Point mutations in a minibinder against thioredoxin

The target was thioredoxin from Mortierellaceae.

Target sequence: MSPARSFQSSARFLNGQVHDASDDTFQKLISVKETVIVDFHANWCRPCHMLDPIIRDAVKSTSGTTLVRVDVDECPKTAAKYSIASIPAVFALKNGDVAGKFVGALPKNAVKEFVESHATKA

Starting binder sequence: ENSYARYKVIYKFLFSVMSRFARRVKRVVKSKDPKAKARARRLLKELDRFIRRLEREIEKSGVKSKEFDDALKDFRKYAEKELRKFLNQ

All structures and outcomes described here were computed with a structure prediction model, and none was tested experimentally.

1. Ala22Gly, in helix 1 of the binder, underperformed in silico against the starting design, which served as the first baseline. The alanine had only grazed the target's Trp44 and Asp73, yet with glycine the binder could no longer be placed reliably on the target. Glycine has no side chain and makes a helix more flexible, so the mutation may have loosened this stretch of the binding surface. Alanine was retained.

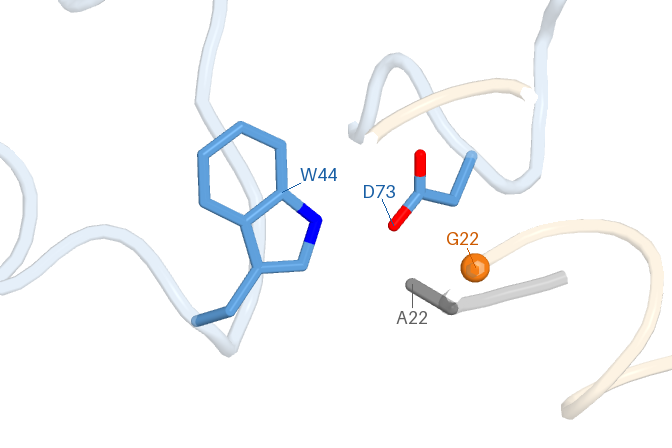
Ala22Gly is shown beside the target's Trp44 and Asp73, with the old side chain in gray, the new residue in orange and target residues in blue. In every panel, a dashed line is a polar contact in that particular model; the text follows the consensus of the predictions, so the two can differ.

2. Tyr78Gln, in helix 3, lowered the predicted affinity. The tyrosine had rested against the target's Asn43 and Trp44, whereas glutamine made no lasting contact and the binder adopted a different pose. A flexible, polar side chain was probably a poor substitute for the nonpolar surface that had covered this loop. The baseline did not change.

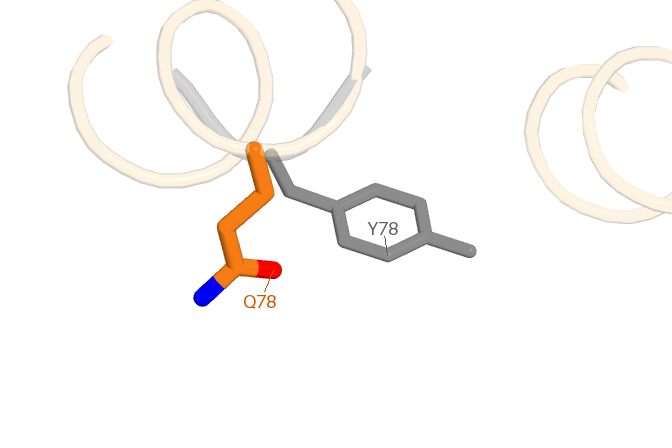
Tyr78Gln is shown with the old binder superimposed on the new pose and no target residue near enough to draw.

3. With Met18Tyr in helix 1, the design underperformed the baseline in silico. Methionine had lain against the target's Trp44, and the tyrosine variant had no dependable binding arrangement. Methionine can bend to fit around a neighbor, while a broad, rigid ring may have crowded the tryptophan's loop. The mutation was dropped.

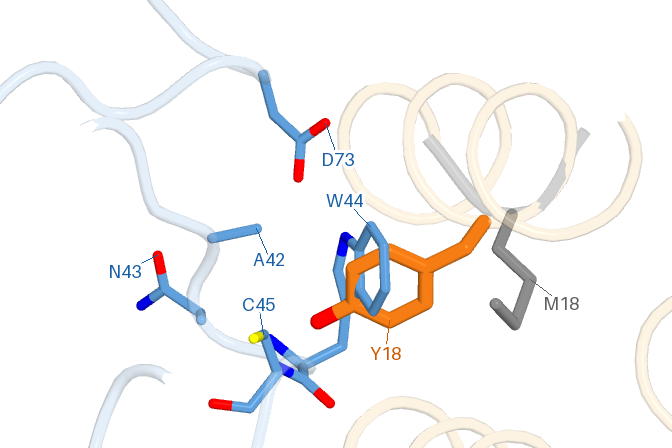
The Met18Tyr variant is laid onto the earlier pose, alongside the target's Ala42, Asn43, Trp44, Cys45 and Asp73.

4. Ser16Leu, also in helix 1, raised the predicted affinity. Neither serine nor leucine touched the target consistently, so the contacts did not explain the gain. Leucine favors helical structure more than serine does, and it may have steadied the helix that presented much of the binding surface. This variant became the baseline.

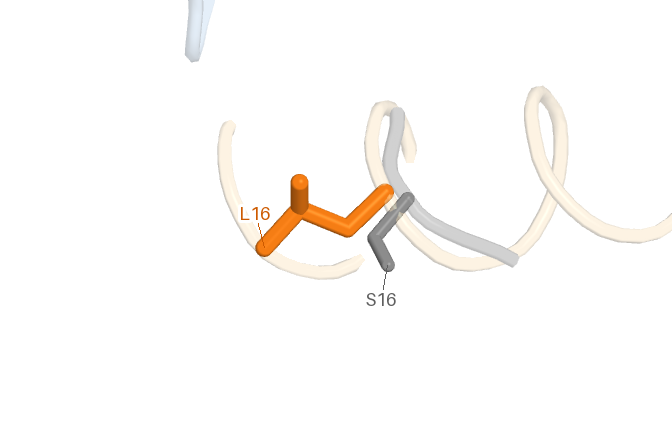
Ser16Leu is shown with no target residue close enough to appear.

5. Ala22Ser outperformed the baseline in silico. Where alanine had merely brushed the target's Trp44 and Asp73, serine formed a hydrogen bond to Asp73. A hydroxyl is a good donor for a carboxylate, and here it apparently supplied a polar partner while adding very little bulk to helix 1. The mutation was carried forward, making the baseline Ser16Leu + Ala22Ser.

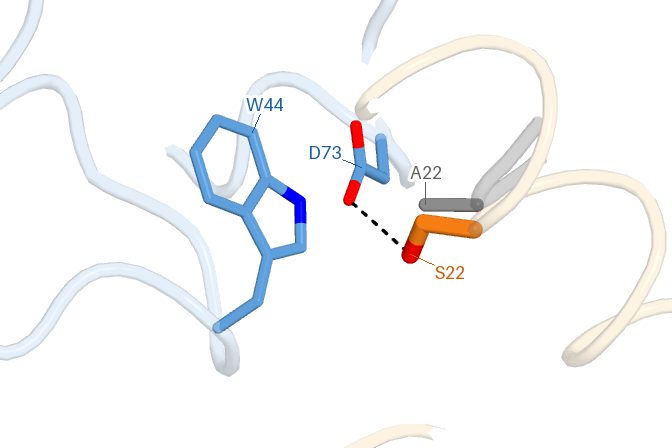
Ala22Ser is shown next to Trp44 and Asp73 of the target.

6. Lys26Tyr, farther along helix 1, gave a lower predicted affinity. The lysine had formed salt bridges with the target's Asp71 and Glu74 and had lain against Asp73 and Glu74. Tyrosine instead contacted the target's Trp44, in an altered pose. Packing by a neutral ring evidently could not replace a positive charge facing this acidic patch, and lysine was kept.

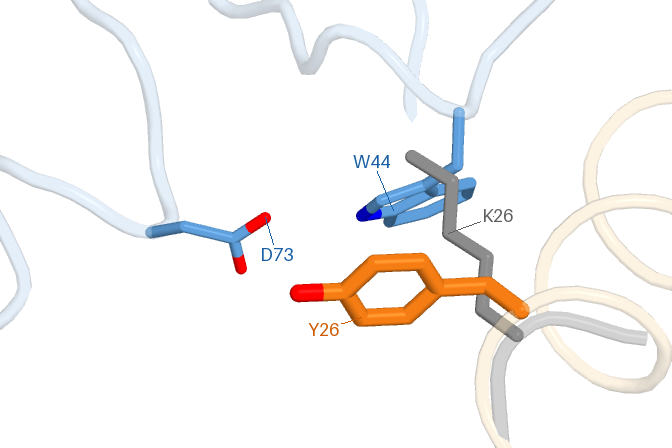
Lys26Tyr is shown with the target's Trp44 and Asp73, the old binder having been laid onto the new pose.

7. Phe75Leu, in helix 3, underperformed in silico by a wide margin. Leucine still touched the target's Trp44, as phenylalanine had, but the surrounding contacts shifted. The binder's Tyr78 came away from Trp44, and its Lys12 from the target's Ala85. New contacts, including a hydrogen bond from the binder's Lys26 to the target's Asn43, did not compensate. The aromatic ring may have set how the binder sat around the tryptophan, and it remained in the baseline.

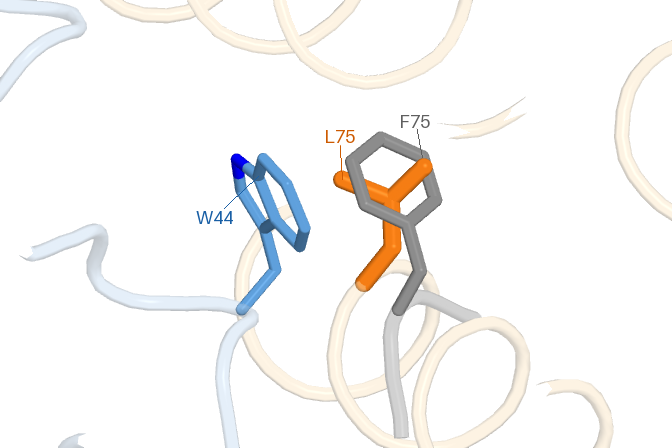
Phe75Leu is shown beside the target's Trp44.

8. Asp74Asn, at the adjacent binder position, reduced the predicted affinity. Both side chains lay against the target's Arg46, so packing did not distinguish them. Asparagine is close to aspartate in shape but uncharged, which suggested a loss of attraction to the arginine. Asp74 had formed a salt bridge with Arg46 in the starting design, although not in the current baseline. The aspartate stayed.

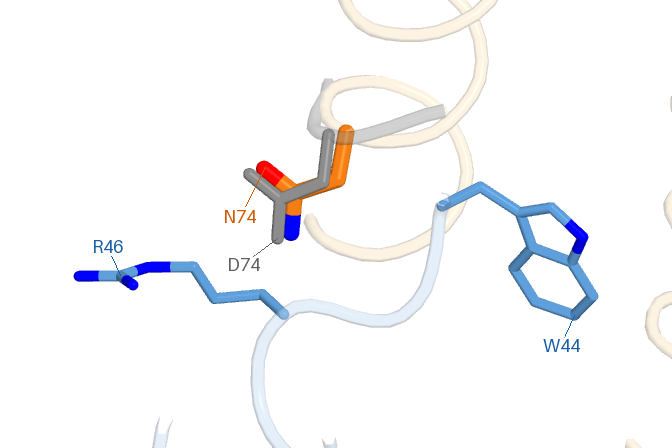
Asp74Asn is shown with Trp44 and Arg46 of the target.

9. Tyr78Val left the predicted affinity about the same. Valine preserved the packing against the target's Asn43 and Trp44. Elsewhere, the binder's Glu82 gained a hydrogen bond to Asn43, and its Ser22 settled against the target's Asp73. Together with step 2, this suggested that position 78 needed nonpolar surface more than an aromatic ring. With no clear gain, the baseline kept tyrosine.

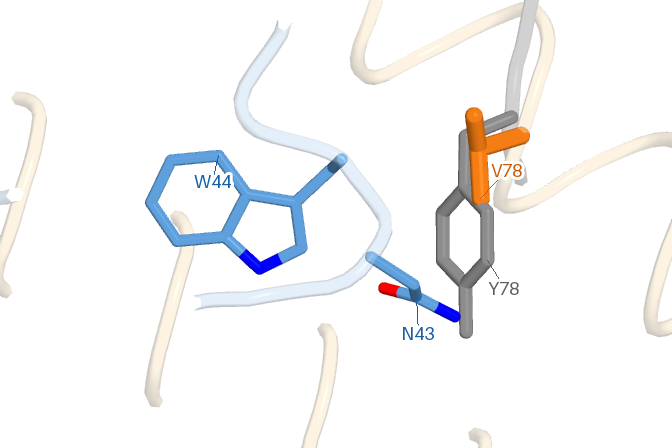
Tyr78Val is shown next to the target's Asn43 and Trp44.

10. With Ser22Gly, the predicted affinity fell sharply. The hydrogen bond to the target's Asp73 disappeared, leaving only a glancing contact with that residue. As in step 1, glycine may have weakened the helix, but this time a polar interaction was lost as well, which could account for the larger penalty. Serine was retained.

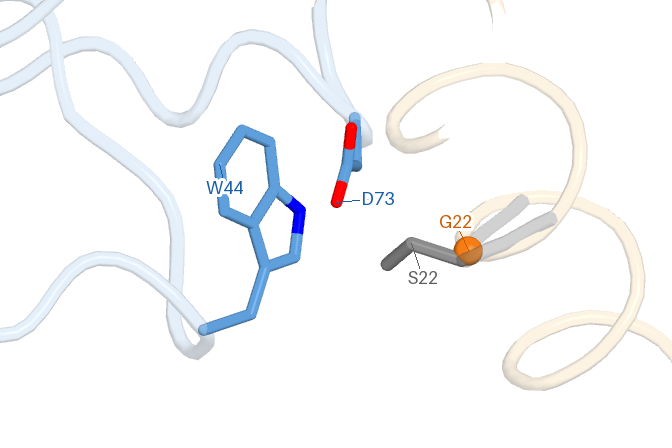
Ser22Gly is shown with the target's Trp44 and Asp73.

11. The Phe75Ala variant greatly underperformed the baseline in silico. Once the ring that had met the target's Trp44 was cut back to a methyl group, the model could not position the binder with confidence. Neither leucine nor alanine had been able to stand in for phenylalanine, pointing to a need for a large, flat surface against the tryptophan. The mutation was not kept.

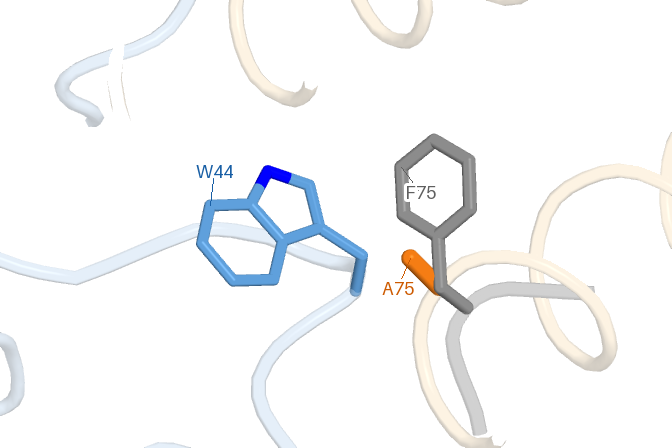
Phe75Ala is shown alongside Trp44 of the target.

12. Arg23Phe, in helix 1, made the predicted affinity much lower. Arginine had lain against the target's Asp73, and with phenylalanine the arrangement of the complex became uncertain. A long, positively charged side chain suits the edge of an acidic loop, whereas a hydrophobic ring probably offered the nearby carboxylates nothing in exchange for displaced water. Arginine remained in place.

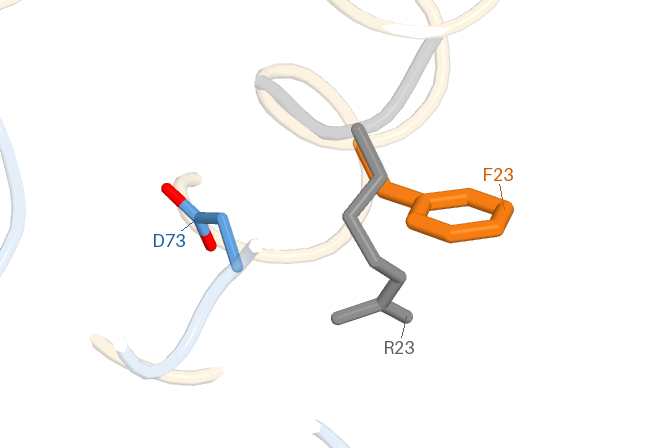
Arg23Phe is shown beside the target's Asp73.

13. Tyr11Glu, nearer the beginning of helix 1, outperformed the baseline in silico. Tyrosine had rested on the target's Ser86 and formed a hydrogen bond to the backbone of Ile87. Glutamate kept the packing on Ser86 and made its hydrogen bond to that residue instead. A slimmer, more flexible hydrogen bond acceptor may have fitted this loop more easily. The baseline became Tyr11Glu + Ser16Leu + Ala22Ser.

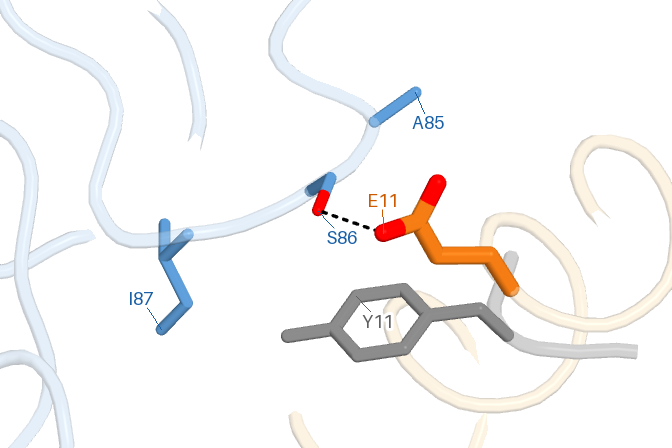
Tyr11Glu is shown with the target's Ala85, Ser86 and Ile87.

14. Lys35Asn, in helix 2, performed on a par with the baseline in silico. Neither residue made a persistent contact with the target, so removing the charge presumably had little bearing on the interface. The mutation was not carried forward.

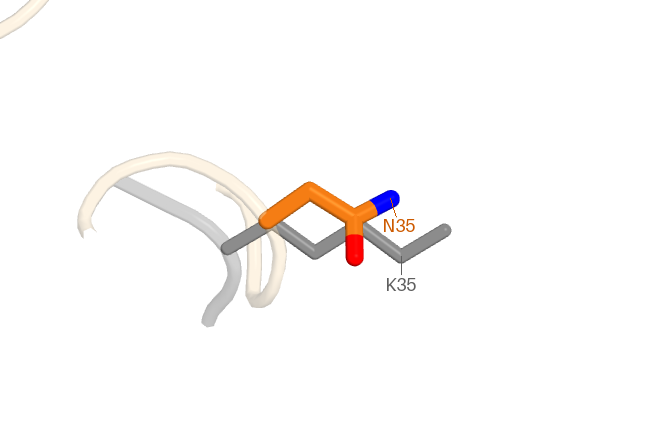
Lys35Asn is shown with no target residue within drawing range.

15. Glu11Trp caused a large drop in predicted affinity. Like glutamate, tryptophan both touched the target's Ser86 and formed a hydrogen bond to it, so the contacts alone did not explain the difference. Glutamate had now ranked above two aromatic residues here, suggesting that its smaller size or negative charge mattered more than the mere presence of a hydrogen bond. Glutamate was kept.

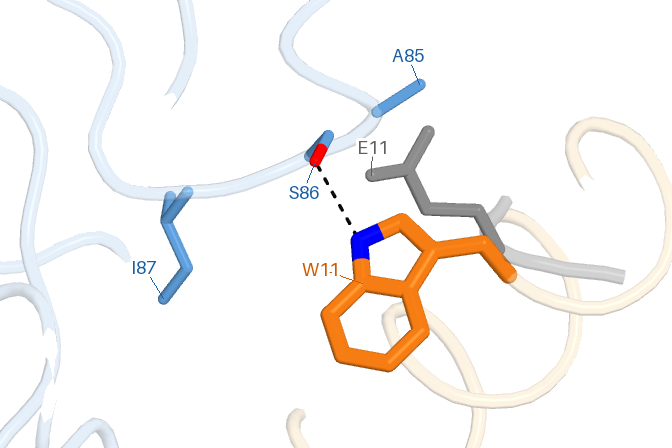
Glu11Trp is shown next to Ala85, Ser86 and Ile87 of the target.

16. After Met18Gln, the predicted affinity was essentially unchanged. Glutamine lay against the target's Trp44 just as methionine had. The two are unbranched and similar in length, so their agreement, set against the result for tyrosine in step 3, implied that shape and flexibility counted for more than hydrophobicity here. The baseline kept methionine.

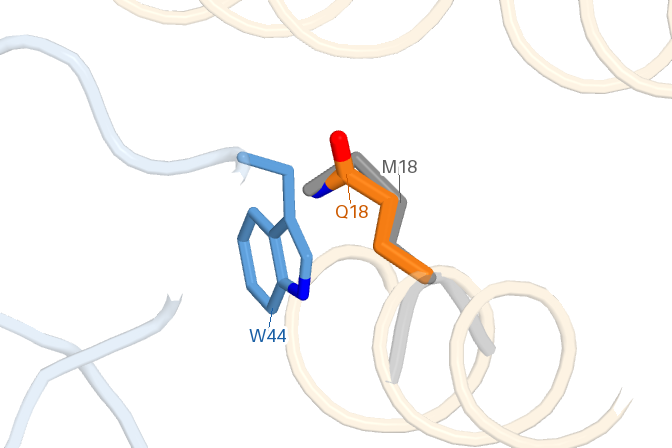
Met18Gln is shown with the target's Trp44.

17. Lys12Tyr, in helix 1, roughly matched the baseline in silico. Both side chains rested against the target's Ala85. Either the hydrocarbon portion of lysine or an aromatic ring can cover such a small residue, and the positive charge appeared dispensable at this position. Lysine was left in place.

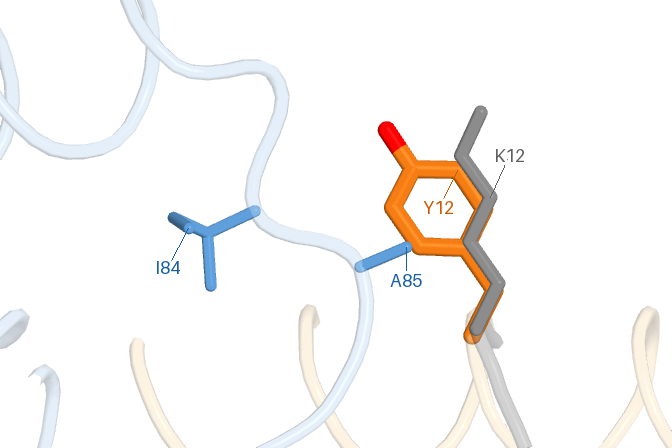
Lys12Tyr is shown beside the target's Ile84 and Ala85.

18. Phe15Val, in helix 1, underperformed in silico. Phenylalanine had reached the target's Trp44, Val72 and the whole stretch from Ile84 to Ile87, but valine touched only Ala85. The binder's Lys26 also gained a salt bridge with the target's Asp73 while losing its packing against Glu74. Valine was probably too short to fill this largely hydrophobic site between the loops, and the baseline stood.

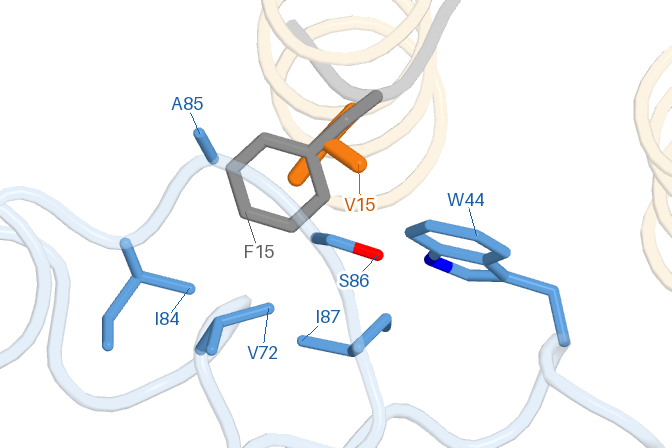
Phe15Val is shown among the target's Trp44, Val72, Ile84, Ala85, Ser86 and Ile87.

19. Phe15Met gave a lower predicted affinity than the baseline. Methionine maintained the contacts with the target's Val72 and Ile84 to Ile87 but missed Trp44, and a new salt bridge between the binder's Lys26 and the target's Asp73 did not make up the difference. Both replacements at position 15 had lost the tryptophan contact, suggesting that the ring was needed to span the whole site. Phenylalanine was retained.

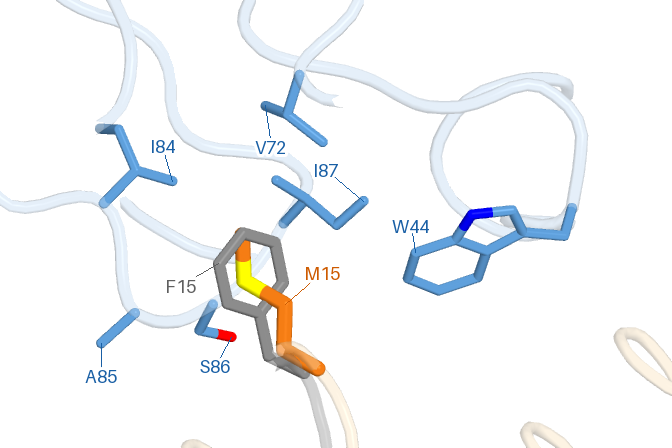
Phe15Met is shown with Trp44, Val72, Ile84, Ala85, Ser86 and Ile87 of the target.

The best design of the series was Tyr11Glu + Ser16Leu + Ala22Ser. It far outperformed the starting design in silico, and its interface was predicted with confidence.

Final binder sequence: ENSYARYKVIEKFLFLVMSRFSRRVKRVVKSKDPKAKARARRLLKELDRFIRRLEREIEKSGVKSKEFDDALKDFRKYAEKELRKFLNQ

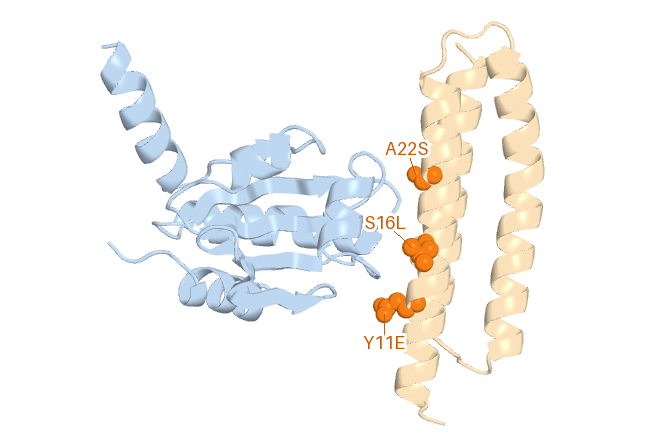
The final complex is shown with the target in pale blue, the binder in pale orange and the side chains of Tyr11Glu + Ser16Leu + Ala22Ser as orange spheres.

Against this thioredoxin, the predictions favored a binder that surrounded the target's Trp44 from helices 1 and 3. Phenylalanine was preferred at binder position 75, against the tryptophan, and at position 15, where it also reached the target's Val72 and the loop from Ile84 to Ile87. The other binder positions touching Trp44 allowed more choice: a flexible, unbranched methionine or glutamine at 18, and the nonpolar surface of tyrosine or valine at 78.

Opposite the target's acidic Asp71, Asp73 and Glu74, the predictions favored a small hydrogen bond donor at binder position 22 and positive charges at 23 and 26. The binder's Ser19 and Lys30 met the same patch, although neither was varied. Elsewhere on the binder, the preferred residues were aspartate at 74 beside the target's Arg46, glutamate at 11 beside the target's Ser86, and leucine at 16, which made no steady contact. Binder positions 12 and 35 each tolerated the one substitution tried.

The binder changes that the predictions disfavored were smaller, nonaromatic side chains at 15 or 75, glycine at 22, glutamine at 78, loss of the charge at 74, and aromatic rings at 11, 18, 23 or 26.